Student: What is the target?

Tutor: It is a DUF4258 domain-containing protein from Methylorubrum, possibly just one domain of it.

Student: Here are the sequences, each chain numbered sequentially.

Target: MDTQSIDVSYQAEPGYDRLSDSEKAEVADRLGNPAAHPELHRHVADDRVLTRIGRTKRVLWTRSEDGRARILSVVDRAGL

Starting antibody Fv: VH: EVQLVESGGGLVKPGGSLKLSCTASGFTFSDSYMSWVRQTPEKRLEWVAFISKDGSKQYYPDTVKGRFTISRDNAENTLYLQMSSLKSEDTAIYYCARRSPYGFDYWGLGTTLTVSS VL: DIQMTQSPSSLSASLGGRVTITCKASQDIIIFVAWYQHKPGKGPRLLIHYTTTLQPGIPSRFSGSGSGRDYSFSISNLEPEDVATYYCLQILEGYSFGAGTKLELK

The two are predicted to dock like this:
């Protein structure tokens, strides 16, 4: 049972683990279909994307070679 | 108050083995990601091991992979580092550290390993 | 591996003064930098994470800035307790510390 679109790096595990179930669902939705919410994604260097989650959170992620979204970091800070 | 107390350091000859322990208190140990970080005699800090909350996942840099094993006993609030095939380059102060999303947010005082002939 | 090049290796400054320490990453680490203070006989102390965010209880005379590959850490209004070695840490991929900067007072 793999989430087809999400892979969490070991670096990101502590931050991802602190997300609520609704925030984790939001991550899966927004990273799985980024075109549906273009205003929530900011492209940064090297094919990396910073995506808004909830009110204060950001997820740094990239699209890996297998097509899944790989979470590199989870940030709980407004204005990133 | 959060406390991390390392023990088990000492003098070991090259090729030897040693097991470090870290006793944790003041927080829910089983809910925390834990790590070992060392400071070399040249005062460089190097991360050497990371373990998940339930102990099921362990991660190492290439410099120690295959020689060091991190483990934990959540019932005893204790973190371990089993070191083998020790080299002079492993001489360091070894710190037990709690991992957070922000890096290593609490550290012990360290225990010293010296690897010398 | 991401390398962090920290400068200077040591510095000396007067009480009440200001110092700045820099770290340059070998690749873009976006903002994923932490800064640590380390005094002999103690464990390192986390001061700043994500480039600019002060940890609870850390005085505002400590500050950080930067982006991309280039990051800075400053202490203003230097006090005697600021004598320590300071390290940057990247936390984007793996964990790479800078070599440290030893701060002394004149």
């Amino acid at each position: 049972m793999d989430t087809q679109s999400i892979d969490v790096s070991y670096q990101a595990e502590p931050g991802y683990d602190r997300l609520s179930d609704s925030e984790k669902a939001e991550v899966a939705d927004r990273l799985g279909n980024p075109a549906a919410h273009p205003e929530l994604h900011r492209h940064v260097a090297d094919d990396r994307v910073l995506t808004r989650i909830g009110r204060t959170k950001r997820v740094l992620w990239t699209r890996s070679e297998d097509g899944r979204a790989r979470i590199l970091s989870v940030v709980d800070r407004a204005g990133l | 108050e959060v406390q991390l107390v390392e023990s088990g350091g000492g003098l070991v000859k090259p090729g030897g083995s040693l097991k470090l322990s870290c006793t944790a208190s003041g927080f829910t140990f089983s809910d925390s990601y834990m790590s070992w970080v060392r400071q070399t005699p040249e005062k460089r800090l190097e991360w050497v091991a990371f373990i998940s909350k339930d102990g099921s996942k362990q991660y190492y840099p290439d410099t120690v992979k295959g020689r060091f094993t991190i483990s934990r006993d959540n019932a005893e609030n204790t973190l371990y580092l089993q070191m083998s095939s020790l080299k002079s380059e492993d001489t360091a102060i070894y710190y037990c550290a709690r991992r957070s999303p922000y890096g290593f947010d609490y550290w012990g005082l360290g225990t010293t390993l010296t690897v010398s002939s | 591996d991401i390398q962090m090049t920290q400068s200077p290796s040591s510095l000396s400054a007067s009480l009440g003064g200001r110092v700045t320490i820099t770290c340059k990453a070998s690749q873009d680490i976006i903002i994923f930098v932490a800064w640590y203070q380390h005094k002999p006989g103690k464990g390192p102390r986390l001061l700043i994470h994500y480039t600019t965010t002060l940890q609870p209880g850390i005085p505002s005379r400590f500050s950080g800035s930067g982006s991309g590959r280039d990051y800075s850490f400053s202490i203003s209004n230097l006090e005697p307790e600021d004598v320590a070695t300071y390290y940057c840490l990247q936390i984007l991929e793996g964990y790479s510390f800078g070599a440290g900067t030893k701060l002394e007072l004149k």

Where is the site?

Tutor: VH mainly faces the target's helical stretch from Y10 to R18. VL covers strand residues including R48, L60 and V75, plus loop residues R77 and L80. Every structure and binding outcome here is computed, with nothing measured. Each variant is compared with the template, the best design so far.

Student: What about VH R99S with VL I30Y? R99 hydrogen-bonds to the backbone of target Q11 and touches P14, while I30 rests on target L60.

Tutor: By the model, binding is about as likely, so the template stays. S99 only grazes P14, and Y30 reaches V44 and R48. Arginine's hydrogen bond may be dispensable, or the tyrosine may compensate.

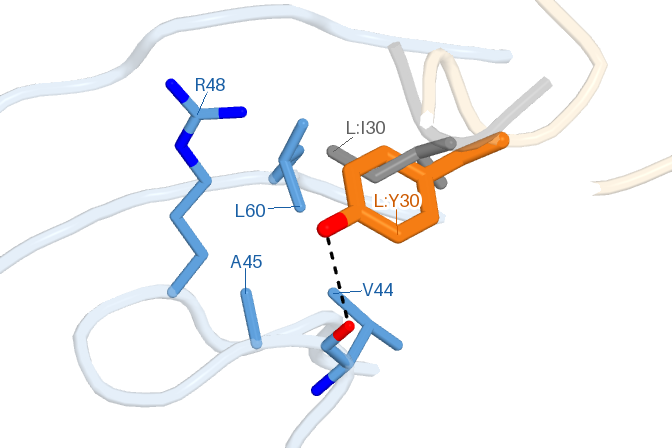
VL I30Y near target V44, R48 and L60, with the old side chain gray, the new one orange and target residues blue. Throughout, dashed lines are the polar contacts of just the one model drawn; the text counts only contacts that most of the models share.

Student: And VH Y102D with VL F32W? Y102 skims target R18, and F32 lies against L60, S73 and V75.

Tutor: The predicted odds hardly move, and neither swap is kept. D102 has no stable contact. The larger W32 hydrogen-bonds to S73 and touches target L50, V74 and V75, but VL Y95 loses Q11, perhaps offsetting that.

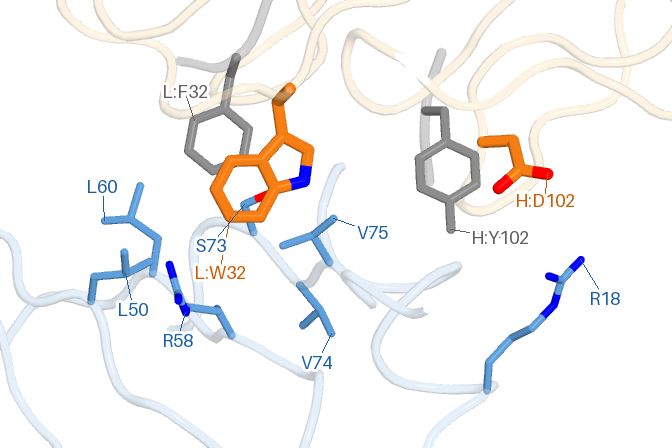
VL F32W and VH Y102D, with target R18, L50, L60 and S73 to V75.

Student: Suppose VL takes I31R and F32K, where I31 touches target L80 and F32 covers that same strand patch?

Tutor: The model calls it even, leaving the template unchanged. R31 finds no lasting partner, while K32 touches V75 and hydrogen-bonds to S73 and the V74 backbone. Polar contacts may substitute for lost hydrophobic ones.

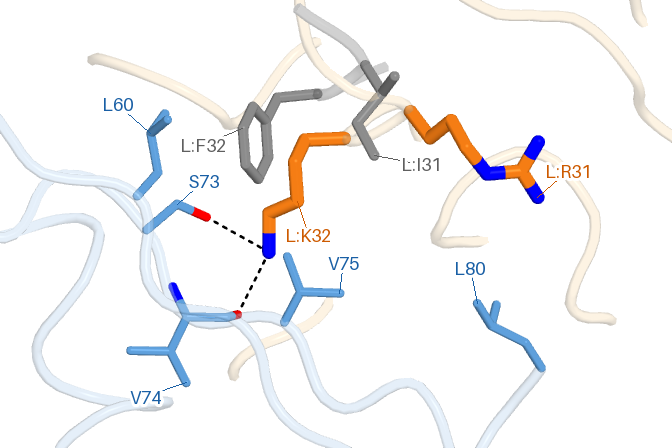
VL F32K and I31R, with target L60, S73 to V75 and L80.

Student: VL Y50 hydrogen-bonds to the target's V74 backbone and leans on V75. What does Y50I do?

Tutor: It is no more or less likely to bind, by the model, and is dropped. I50 just brushes V75, but VH Y102 now meets V75 and the D76 backbone, possibly filling in.

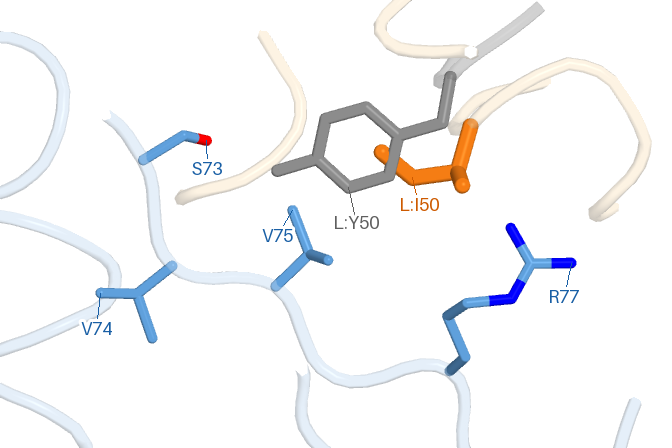
VL Y50I beside target S73, V74, V75 and R77.

Student: How about VH S100T with VL T52D? S100 grazes target P14 and R18, and T52 has no consistent contact.

Tutor: This variant is more likely to bind, by the model, and becomes the template. T100 remains marginal, while D52 forms a salt bridge with target R77. That charge pairing is the likelier cause, though neither swap appears alone.

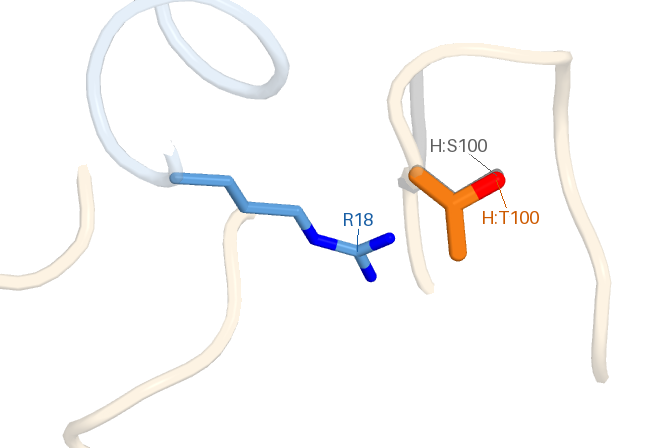
VH S100T near target R18.

Student: What of VH P101K with VL L92P? P101 sits against target P14, G15 and R18, and L92 against L60.

Tutor: Binding becomes less likely in the model, so both are discarded. K101 puts its positive charge near R18, suggesting repulsion. P92 trades the L60 contact for a backbone hydrogen bond to Q11 and may contribute too.

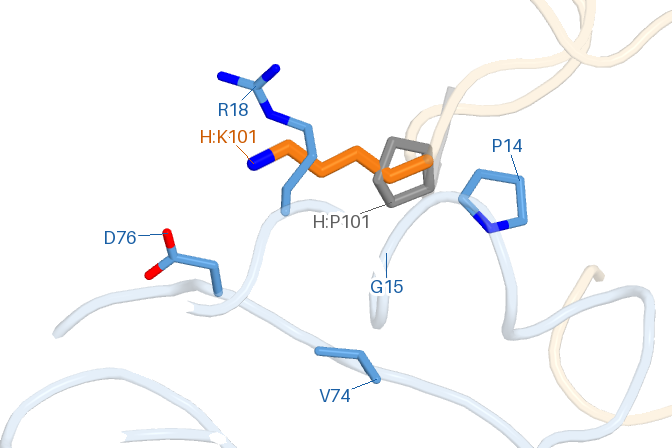
VH P101K with target P14, G15, R18, V74 and D76.

Student: And VH R99L alone, replacing the arginine that meets target Q11 and P14?

Tutor: The model rates it more likely to bind, making it the new template. L99 keeps the P14 contact without the hydrogen bond, although VL E93 loses its salt bridge to R48. A hydrophobic side chain probably suits the proline ring better than a charged one.

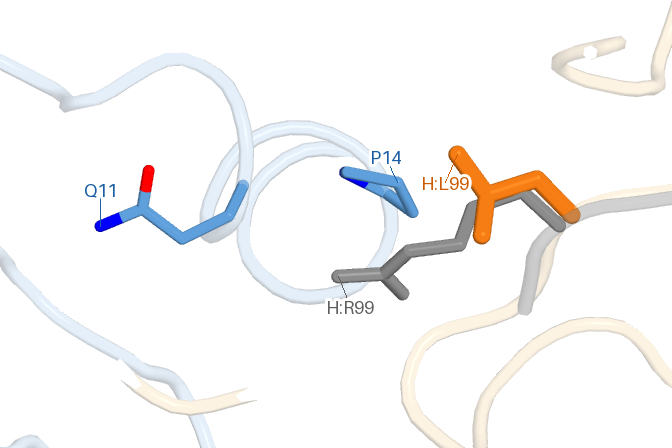
VH R99L beside target Q11 and P14.

Student: What happens with VL F32G and G94L? F32 covers target L60, S73 and V75, while G94 skims Y10 and Q11.

Tutor: Predicted binding is about as likely, and the template stands. G32 only brushes R77, but VL I31 takes up S73 and V75, and L94 touches Y10. These contacts may make up for the missing ring.

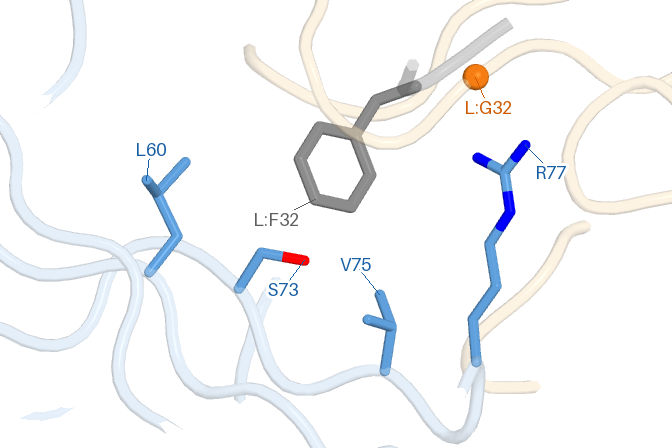
VL F32G with target L60, S73, V75 and R77.

Student: Consider VH P101W with VL I91N. P101 meets target P14, G15 and R18, and I91 hardly reaches Q11.

Tutor: The model sees little difference, so neither carries forward. W101 keeps proline's partners, and N91 makes a backbone hydrogen bond to Q11. VL L92 loses its own bond there and VH L99 leaves P14, so gains and losses may cancel.

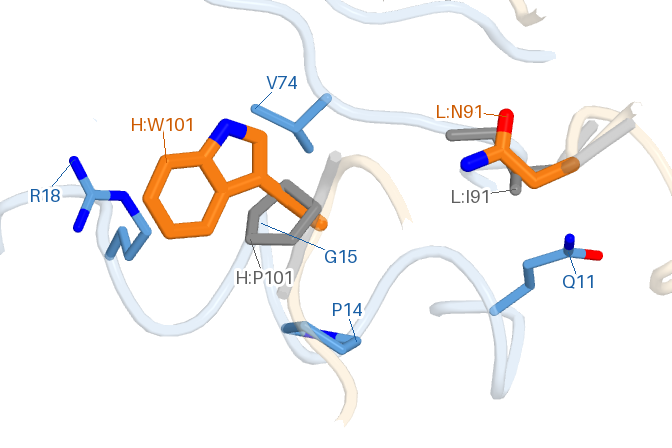
VH P101W and VL I91N, with target Q11, P14, G15 and R18.

Student: VH Y33 lies against target E13, P14 and D17, hydrogen-bonding to D17. What about Y33R?

Tutor: It is far less likely to bind, by the model, and is rejected. The complex cannot be placed reliably, so its contacts are unknown. Despite the nearby acids, arginine may be a poor replacement for an uncharged surface over P14.

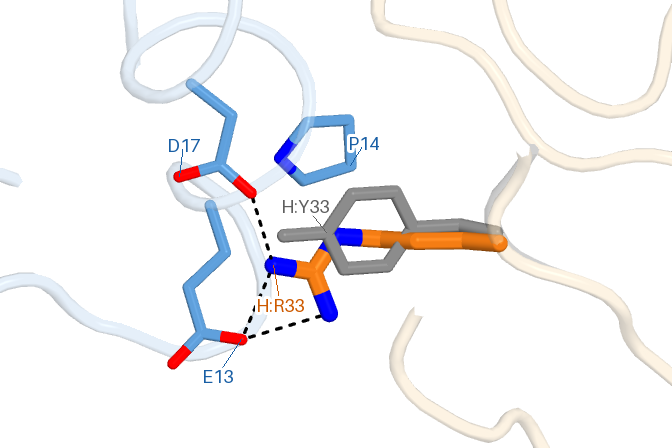
VH Y33R with target E13, P14 and D17.

Student: And VH F50E with VH Y102F? F50 rests on target Y10, and Y102 grazes R18.

Tutor: The modelled chance of binding drops steeply, and the template holds. Again no dependable arrangement emerges. I suspect E50, which replaces a ring against Y10 with a charge, but the swaps are not separated.

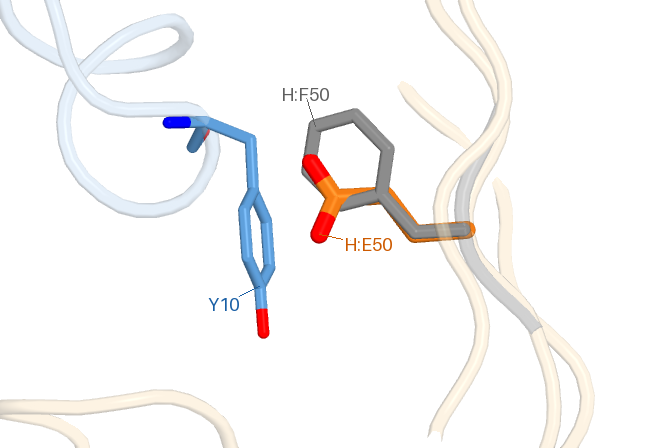
VH F50E near target Y10, overlaid on the template's pose.

Student: What if VH takes Y33M and L99V? Y33 contacts target E13, P14 and D17, and L99 touches P14.

Tutor: That is about as likely to bind, by the model, and is not adopted. M33 keeps those partners without the D17 hydrogen bond, and V99 still meets P14. Nonpolar contact seems to matter more here than the hydroxyl.

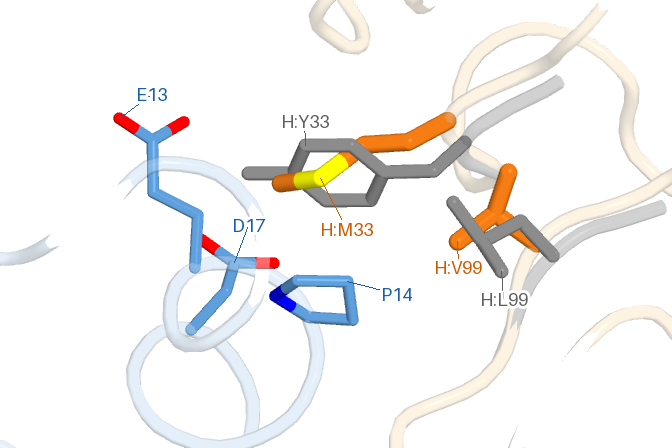
VH Y33M and L99V, with target E13, P14 and D17.

Student: How about VH Y102K with VL Y50S? Y102 skims target R18, while Y50 touches V75 and makes a backbone hydrogen bond with R77.

Tutor: The model finds binding less likely, so both are set aside. S50 keeps the R77 bond but loses V75, and K102 has no stable contact. With Y50I, Y102 stepped in at V75, so removing both rings may leave that patch poorly covered.

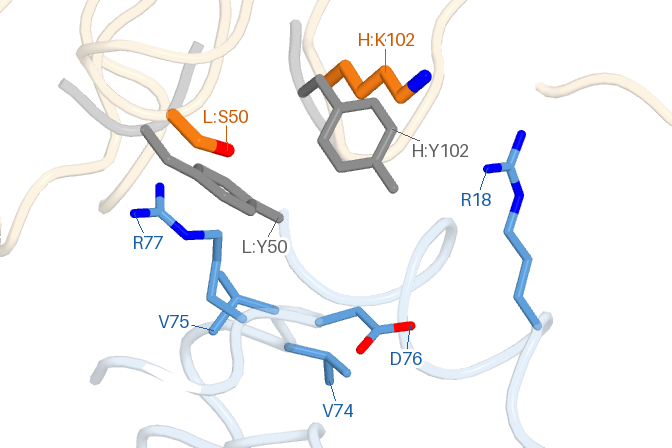
VL Y50S and VH Y102K, with target R18 and V74 to R77.

Student: And VH P101E with VL Y95F? P101 meets target P14, G15 and R18, and Y95 meets Y10 and Q11.

Tutor: By the model, this one is more likely to bind, and it takes over as template. E101 forms a salt bridge with R18, while F95 keeps tyrosine's partners. Charge matching fits the lysine and tryptophan results at 101, though F95 may share the credit.

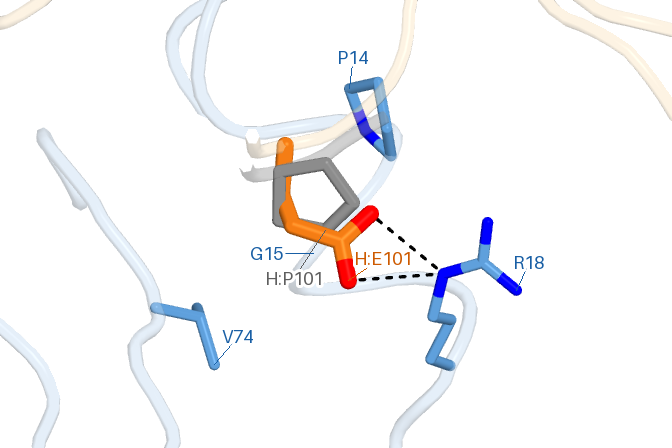
VH P101E with target P14, G15, R18 and V74.

Student: What about VH F50Y with VH Y59W? Both original rings touch target Y10, and F50 also meets E13.

Tutor: The pair is much less likely to bind, by the model, and is not kept. VH Y50 still touches Y10 and hydrogen-bonds to its backbone, while W59 meets Y10 and E13. These contacts do not explain the drop, though crowding is possible.

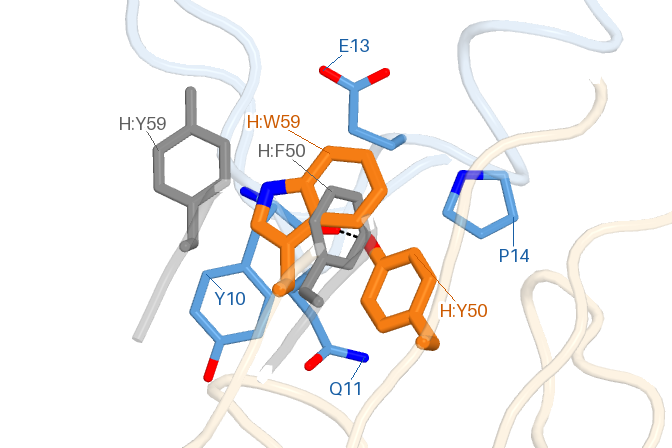
VH F50Y and Y59W, with target Y10, Q11, E13 and P14.

Student: Which design is best overall?

Tutor: The one carrying VH R99L, S100T and P101E with VL T52D and Y95F. By the model it is far more likely to bind than the start, with a confidently predicted interface.

Final sequence: VH: EVQLVESGGGLVKPGGSLKLSCTASGFTFSDSYMSWVRQTPEKRLEWVAFISKDGSKQYYPDTVKGRFTISRDNAENTLYLQMSSLKSEDTAIYYCARLTEYGFDYWGLGTTLTVSS VL: DIQMTQSPSSLSASLGGRVTITCKASQDIIIFVAWYQHKPGKGPRLLIHYTDTLQPGIPSRFSGSGSGRDYSFSISNLEPEDVATYYCLQILEGFSFGAGTKLELK

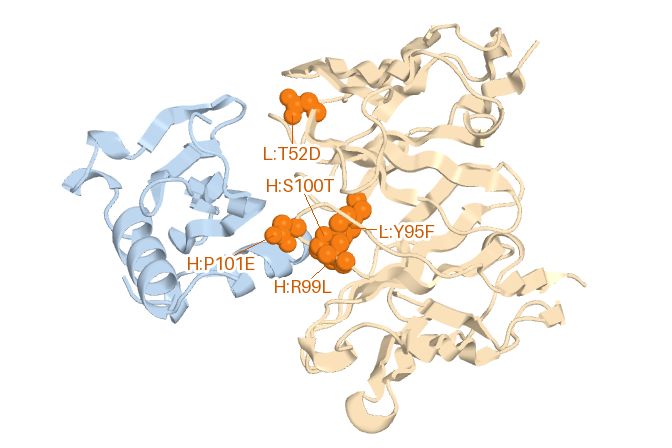
The final complex, with the target pale blue, the binder pale orange and the changed side chains as orange spheres.

Student: So what does this target want?

Tutor: The predictions favor aromatic residues around target Y10, at VH W47, F50 and Y59 and VL F95, and uncharged, largely hydrophobic ones at VH 33 and 99 against P14. They favor opposite charges too: VH E101 with target R18, VL D52 with R77 and VL E93 with R48, while VH K53 and K57 pair with D17 and E13. VL F32 and Y50 cover the V75 patch but tolerate some substitution.

Avoid arginine at VH 33. From paired swaps, the predictions also caution against lysine at VH 101, acid at VH 50, enlarging VH 50 and 59 together, and removing both the VL Y50 and VH Y102 rings.